A lone tryptophan, set in a helix, is the most distinctive residue of the site studied here on a DUF4248 domain-containing protein from Bacteroides. The site also includes helical tyrosines and acidic loops near both ends of the sequence, which may represent only one domain of the protein.

The target sequence was: MDEEFKIRVYAKVELAQLYSPYLTPEGALRKLQKWIRRNPSLSRELYRGPEGKNEQAFSKRQVELLTRYLDTP

The starting binder, a 118-residue nanobody, was: QVQLQESGGGLVQPGGSLRLSCAASGSTFPIGRMGWYRQVPGKERELVATIGAGGNRRFADSARGRFTISRGNAKNTVYLQMNNLKPEDTAVYYCWSREMNASAEPTWGQGTQVTVSS

Predicted complex (target, then binder):
């Protein structure tokens, strides 16, 4: 069976650890945020909608966007 | 510009094993998913396996249970361990990867021949 990644709401640290499972939650989030910053188009689109930059979770729209740029974890 | 270098193909008897390796270089963004497709002459490329930066794996039905896929993120290298090989696994195997960029099209290696024959 293939591992299934679902497009849904995730806590930001939850998703970050899926991309970097061997880091601490804080380390994984810092790394994910670094990836976002390195891609200005992703950063612009990620924060264009109603979701705030300081929220603790990514919305379904934001997760969809992240996987389009970063692929699924 | 990403470049992919495959290695590990060859001739093997049915039931044998091979390990394919592929290293990515020249990337501008972090590498996202990496993996392997294969192609038999006269047919389209088909998925064999892919693995995400976080370790999530996907396999074609023909590979599930016989093949394993792994990666070393520090070196941007993906490996395909192929066990219990069958003649129908004979194909050119292409490494595949995609940068973490929305506009990035996947990059393909040049291919490595795997031949399973008695």
């Amino acid at each position: 069976m293939d591992e299934e990644f679902k497009i849904r709401v995730y806590a930001k640290v939850e998703l970050a650890q899926l991309y970097s499972p061997y880091l601490t939650p804080e380390g994984a989030l810092r790394k994910l945020q670094k990836w976002i910053r390195r891609n200005p188009s992703l950063s612009r689109e990620l924060y264009r909608g109603p979701e705030g930059k300081n929220e603790q979770a990514f919305s379904k729209r934001q997760v969809e966007l992240l996987t389009r740029y970063l692929d699924t974890p | 510009q990403v470049q992919l270098q495959e290695s590990g193909g060859g001739l093997v008897q049915p039931g044998g094993s091979l390990r394919l390796s592929c290293a990515a270089s020249g990337s501008t963004f972090p590498i996202g998913r990496m993996g392997w497709y294969r192609q038999v002459p006269g047919k389209e490329r088909e998925l064999v396996a892919t693995i995400g930066a976080g370790g999530n794996r996907r396999f074609a039905d023909s590979a599930r249970g016989r093949f394993t896929i792994s990666r070393g993120n520090a070196k941007n290298t993906v490996y395909l361990q192929m066990n219990n090989l069958k003649p129908e696994d004979t194909a050119v195997y292409y490494c595949w990867s995609r940068e973490m960029n929305a506009s990035a099209e996947p990059t393909w290696g040049q291919g490595t021949q795997v031949t399973v024959s008695s």

All structures and binding effects described here were predicted by computation, and none was measured in a laboratory. Residues are numbered sequentially along each chain, not by an antibody scheme. Every swap was made in the binder, on the current lead, which at first was the starting design.

## Position 105

The first variant changed E to V at position 105, a CDR3 residue with no steady target contact. In this model, the swap appeared to leave binding no better or worse, and it was not kept. Valine likewise found no partner. Elsewhere, binder F29 gained packing on target R38, and the backbone of binder M100 a hydrogen bond to target N39, without evident benefit.

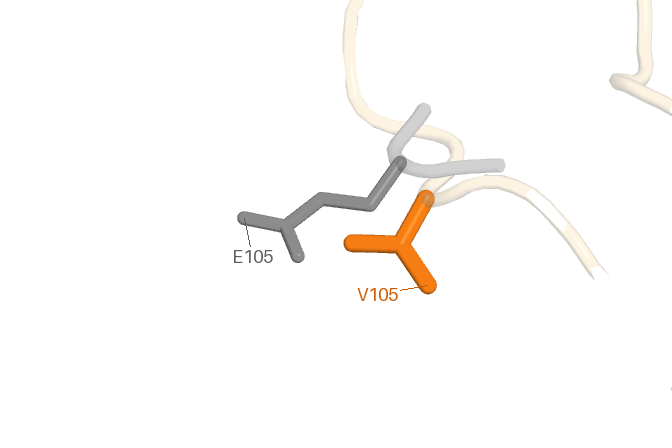
E to V at position 105, with no target residue near enough to draw; close-ups show the old side chain in gray, the new one in orange and target residues in blue. In every panel, a dashed line is a polar contact in that particular model; a bond that most other predictions lack is treated as absent in the text.

## Proline at position 54

G to P at position 54 replaced a CDR2 glycine whose backbone hydrogen-bonded to that of target P73. The prediction was weaker binding, and the swap was dropped. No reliable pose emerged. Proline lacks an amide hydrogen and restricts the backbone, either of which could have disturbed this contact.

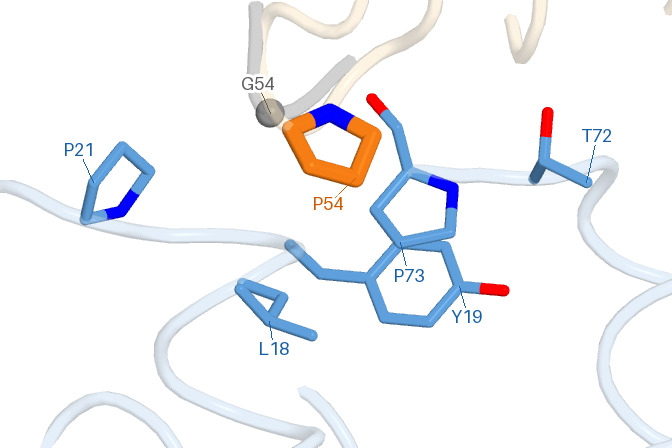
G to P at position 54, laid onto the earlier pose beside target L18, Y19, P21, T72 and P73.

## Position 33

R to A at position 33 shortened a CDR1 arginine that lay against target D71 and hydrogen-bonded to T72. Against the current lead, the variant ranked lower for predicted binding and was set aside. Its placement was uncertain, but a methyl group presumably could not replace the arginine's reach or its hydrogen bonding.

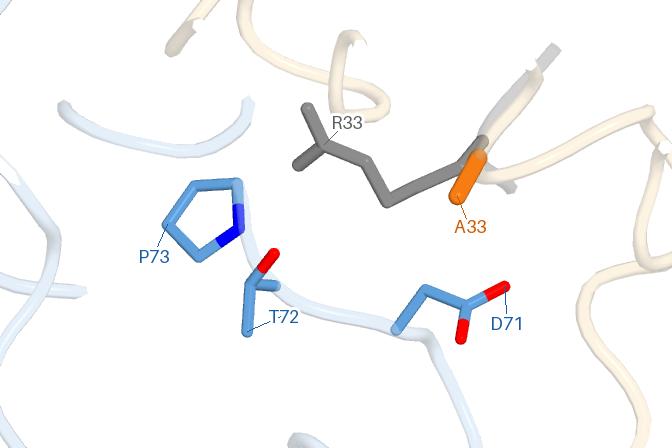
R to A at position 33, with target D71, T72 and P73.

## Position 100

M to L at position 100 altered a CDR3 residue that rested on target W35 and L70. With leucine, predicted binding weakened, so methionine stayed. The complex could not be modelled with confidence. Both residues are hydrophobic, which suggests that the slender, flexible shape of methionine mattered.

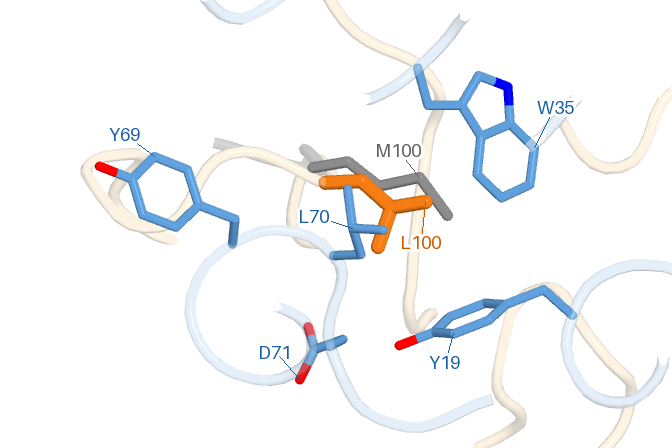
M to L at position 100, overlaid on the earlier pose with target Y19, W35, Y69, L70 and D71.

## Tyrosine at position 98

R to Y at position 98, in CDR3, removed an arginine that formed a salt bridge with target D71 and a hydrogen bond to the backbone of target R68. The swap appeared to make the modelled binder worse and was discarded. No dependable pose was found, plausibly because a neutral ring cannot supply the charge that paired with the aspartate.

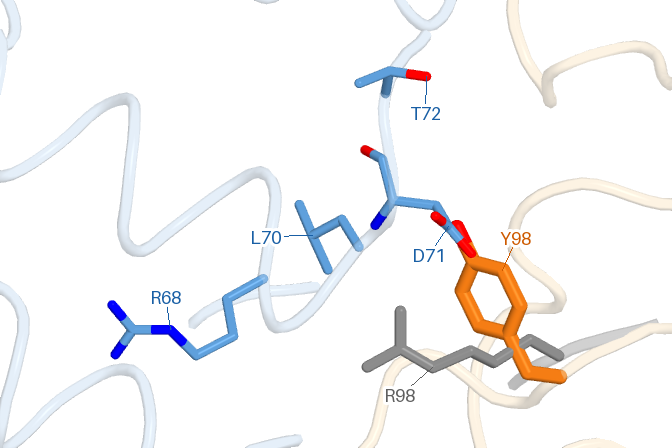
R to Y at position 98, placed on the earlier pose near target R68, L70, D71 and T72.

## Glutamine at position 54

G to Q at position 54 returned to the glycine bonded to the backbone of target P73. The predicted result was poorer binding, and glycine was retained. The pose was again unresolved. Since glutamine keeps its amide hydrogen, the likelier explanation for both swaps was that this position needed the small size or backbone freedom of glycine.

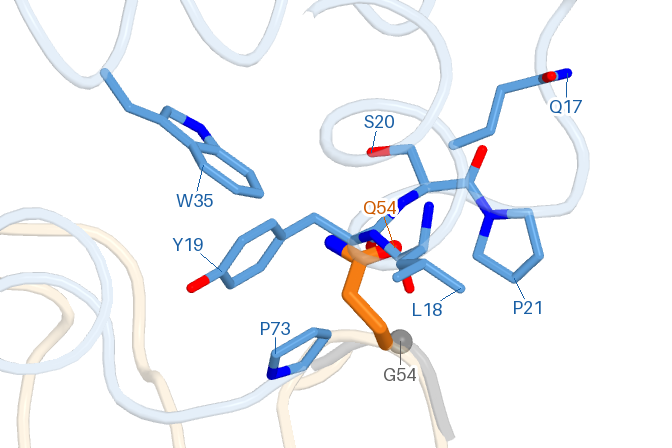
G to Q at position 54, superimposed on the earlier pose among target Q17, L18, Y19, S20, P21, W35 and P73.

## Position 101

N to M at position 101 changed a CDR3 residue that shared a backbone hydrogen bond with target Y69. The variant ranked about level with the current lead for predicted binding and was not adopted. Methionine kept the same bond, as might be expected of a contact made through the main chain.

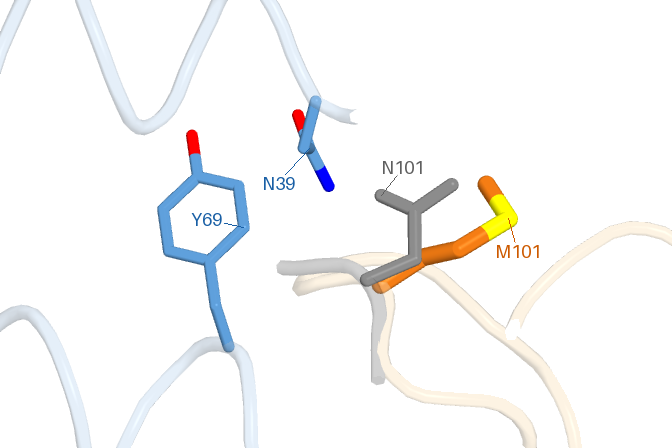
N to M at position 101, with target N39 and Y69.

## Threonine at position 98

R to T at position 98 put a small polar residue in place of the arginine that engaged target D71 and R68. With threonine, computed binding declined, and the lead was unchanged. No trustworthy pose resulted. A short, uncharged side chain probably could not stand in for the salt bridge.

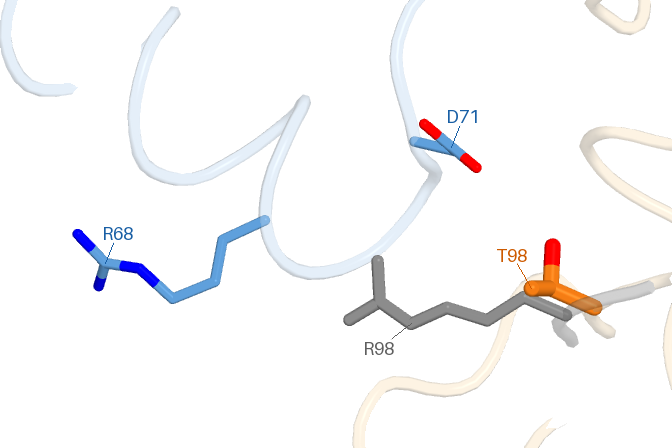
R to T at position 98, with target R68 and D71.

## Positions 29 and 98

This variant combined F to N at position 29, where the CDR1 ring lay on target N39, with R to L at position 98, the partner of target D71 and R68. In the model, the pair left the binder worse at binding, and neither was kept. The pose was uncertain. Loss of the arginine might have sufficed, so the effect of asparagine could not be judged.

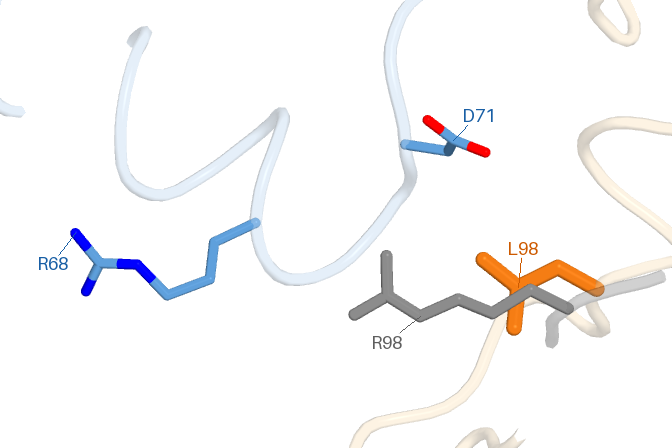
R to L at position 98, one swap of the pair, with target R68 and D71.

## Position 59

F to L at position 59 altered a CDR2 residue whose backbone hydrogen-bonded to target D2. Predicted binding came out about the same, and phenylalanine remained. Leucine preserved the bond, suggesting that the ring was dispensable in this design.

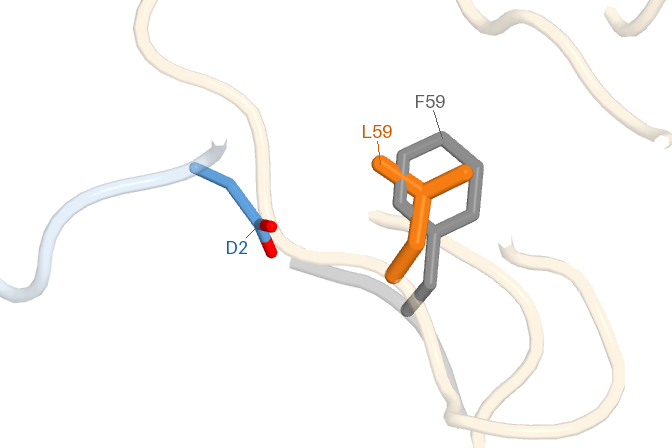
F to L at position 59, with target D2.

## Position 53

A to V at position 53 enlarged a CDR2 alanine that only grazed target Y19, T72 and P73. The variant ranked far higher for predicted binding and became the current lead. Valine packed against target Y19 and W35, its added methyl groups apparently filling space beside the aromatic rings. The extra contacts of binder F29 and M100 also reappeared, but they had brought no gain in the position 105 variant, making the new packing the likelier cause.

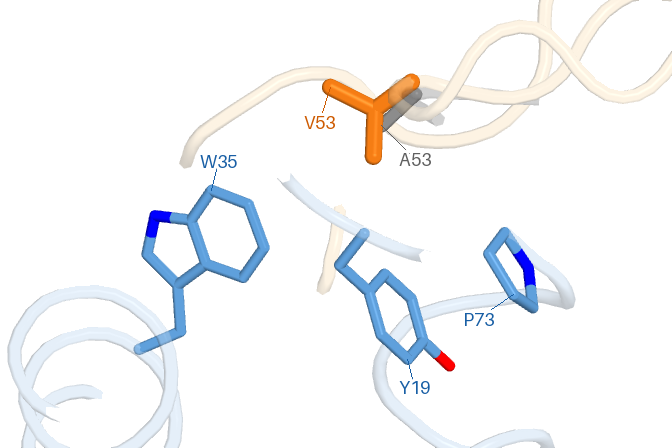
A to V at position 53, with target Y19, W35 and P73.

## Positions 53 and 55

V to P at position 53 replaced the valine on target Y19 and W35, while G to E at position 55 changed a CDR2 glycine that brushed target P73. With both swaps, predicted binding weakened, and they were dropped. Proline packed on target Y19 and P73 but no longer on W35, and glutamate only skimmed target Y22 and P73. Binder G54 lost its bond to target P73, and binder R33 traded a backbone bond with target D71 for a bond to the P73 backbone. Either swap could have reshaped the loop.

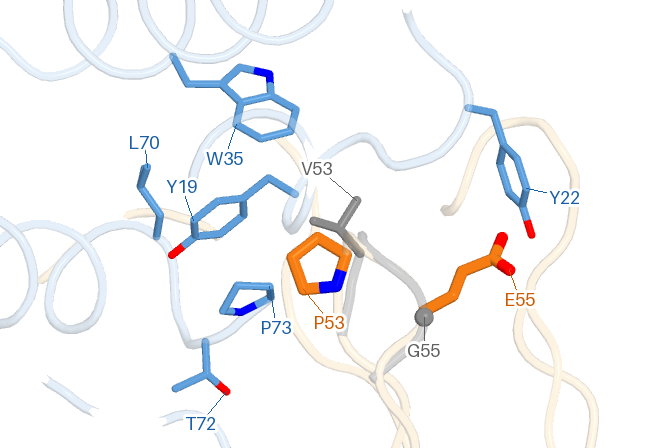
V to P at position 53 and G to E at position 55, with target Y19, Y22, W35, L70, T72 and P73.

## Positions 58 and 101

R to V at position 58, where the CDR2 arginine lay against target D2, accompanied N to S at position 101, bonded through its backbone to target Y69. In this model, the pair appeared to improve binding, and both swaps were carried forward. Valine scarcely reached target D2, serine kept the Y69 bond, and binder G55 gained a backbone hydrogen bond with target P73. A better-seated CDR2 may have helped, but neither swap could be credited alone.

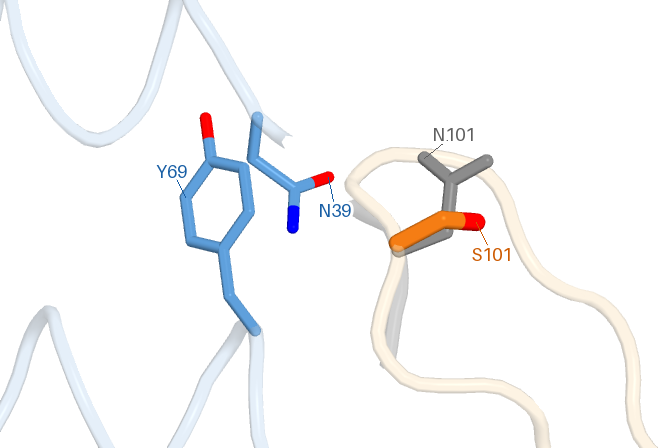
N to S at position 101, one of the paired swaps, with target N39 and Y69.

## Positions 33 and 100

R to H at position 33 replaced the arginine bonded to target D71 and T72. M to Y at position 100 replaced the methionine that packed on target W35 and L70 and bonded through its backbone to N39. The prediction was much weaker binding, and both swaps were rejected. No credible pose remained. Histidine is shorter than arginine and usually neutral, and tyrosine is bulkier than methionine, so either might have been responsible.

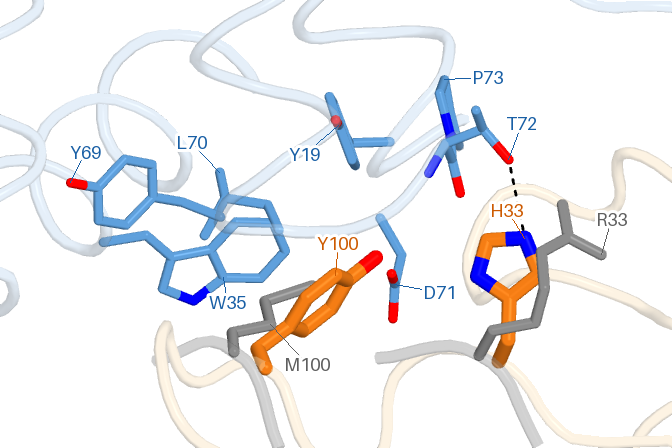
R to H at position 33 and M to Y at position 100, with target Y19, W35, Y69, L70, D71, T72 and P73.

## Position 29

F to I at position 29 removed the ring that now rested on target R38. The variant ranked far below the current lead for predicted binding and was not kept. Isoleucine made no lasting contact, binder T28 lost its backbone bond to target R38, and binder P30 came away from target W35. The flat ring, well suited to lying against an arginine, had probably held this stretch of CDR1 in place.

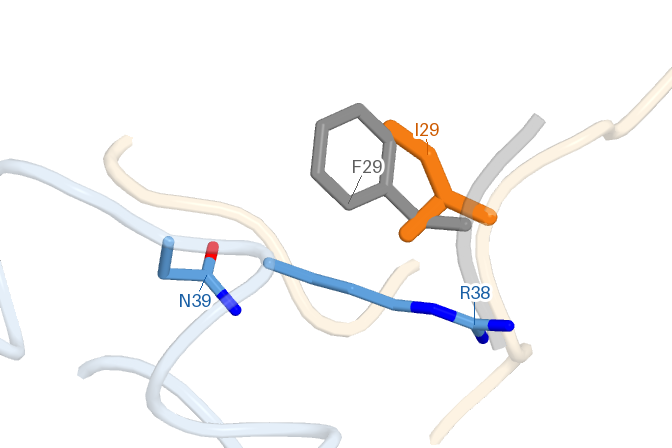
F to I at position 29, with target R38 and N39.

## Positions 29 and 98 again

F to M at position 29, the contact with target R38, was paired with R to S at position 98, the contact with target D71 and R68. With these swaps, predicted binding fell sharply, and the lead stood. The binder could not be placed reliably. Both positions had proved sensitive on their own, so the loss could not be assigned to one.

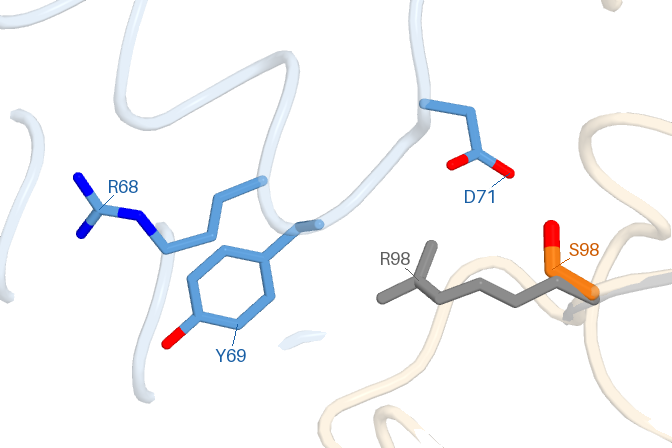
R to S at position 98, one swap of the pair, laid onto the earlier pose with target R68, Y69 and D71.

## Isoleucine 53 with aspartate 101

V to I at position 53 lengthened the residue that packed on target Y19 and W35 and shared a backbone bond with P73. S to D at position 101 added a charge at the backbone contact with target Y69. The modelled binder appeared far worse, and neither swap was retained. Isoleucine kept target Y19 and P73 but lost W35, while aspartate only brushed target N39 and Y69. Binder M100 gained packing on target Y19, and binder R33 and F59 lost backbone bonds to target D71 and D2, respectively. Either swap may have shifted the binder.

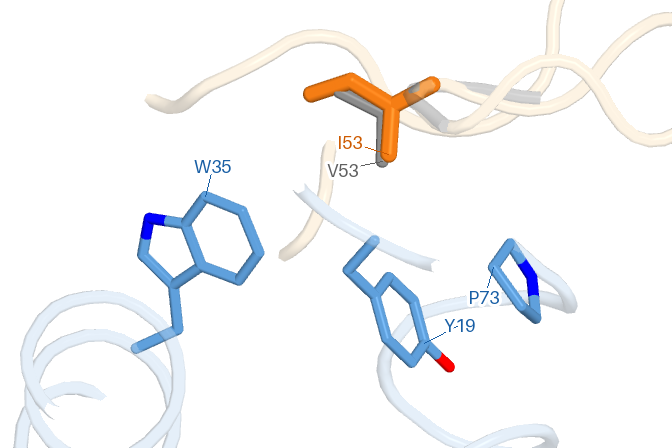
V to I at position 53, one swap of the pair, with target Y19, W35 and P73.

## Leucine 53 with methionine 101

V to L at position 53 and S to M at position 101 revisited the same contacts with target Y19, W35, P73 and Y69. Here the prediction was a large loss of binding, and the pair was discarded. Leucine retained only target W35, methionine lost the Y69 bond, and binder M100 again met target Y19. Methionine at 101 had been tolerated earlier, which cast suspicion on an oversized leucine, although that test was made in a different background.

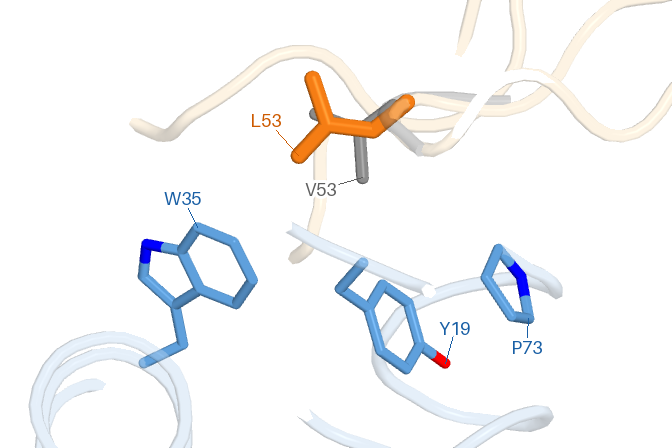
V to L at position 53, shown without its companion swap, with target Y19, W35 and P73.

## Position 56

N to L at position 56 replaced a CDR2 asparagine that hydrogen-bonded to the backbone of target E3. The variant ranked higher for predicted binding and became the current lead. Leucine packed on target E3 and F5 and formed a backbone bond with P73, while binder R57 gained a salt bridge and a backbone hydrogen bond to target E3. Nonpolar packing beside F5, together with the neighbouring charge pair, seemed to outweigh the lost polar contact.

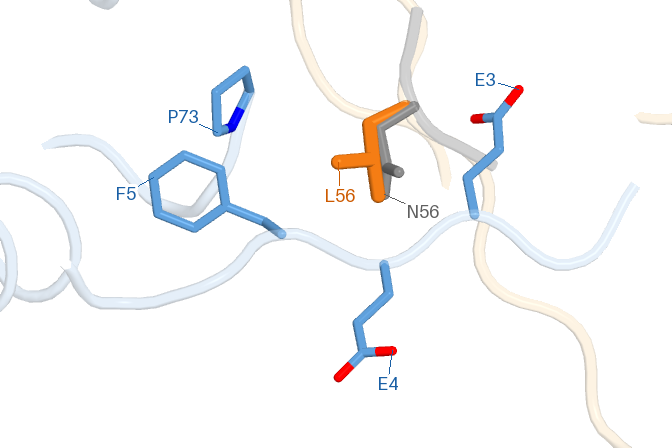
N to L at position 56, with target E3, E4, F5 and P73.

## What the target favored

The best design overall carried A to V at position 53, N to L at 56, R to V at 58 and N to S at 101. It ranked far above the starting design for predicted binding, with a confidently modelled interface.

Its sequence was: QVQLQESGGGLVQPGGSLRLSCAASGSTFPIGRMGWYRQVPGKERELVATIGVGGLRVFADSARGRFTISRGNAKNTVYLQMNNLKPEDTAVYYCWSREMSASAEPTWGQGTQVTVSS

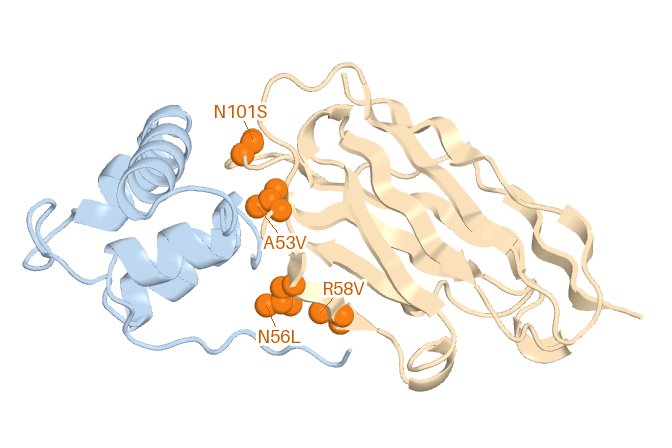
The final complex, with the target in pale blue, the binder in pale orange and side chains that differ from the start as orange spheres.

The predictions favored closely fitted hydrophobic residues around target W35: valine at binder position 53 and methionine at 100, with P30 alongside. They also favored phenylalanine at binder position 29 against target R38, and leucine at 56 against target E3 and F5. Binder arginines served the polar parts of the site, with R33 and R98 at target D71 and T72, R57 at target E3, and framework R64 at target D2, although the last two arginines were never varied. The backbone of binder residues 53 to 56 engaged target P73, and glycine was preferred at 54. Binder positions 59, 101 and 105 each tolerated a single swap, probably because they acted through the backbone or made no steady contact.

The predictions argued against removing the arginines at 33 and 98, replacing the ring at 29, putting leucine at 100 or adding a side chain at 54. Less certainly, because these swaps came only in pairs, they also disfavored proline or anything larger than valine at 53, glutamate at 55 and aspartate at 101.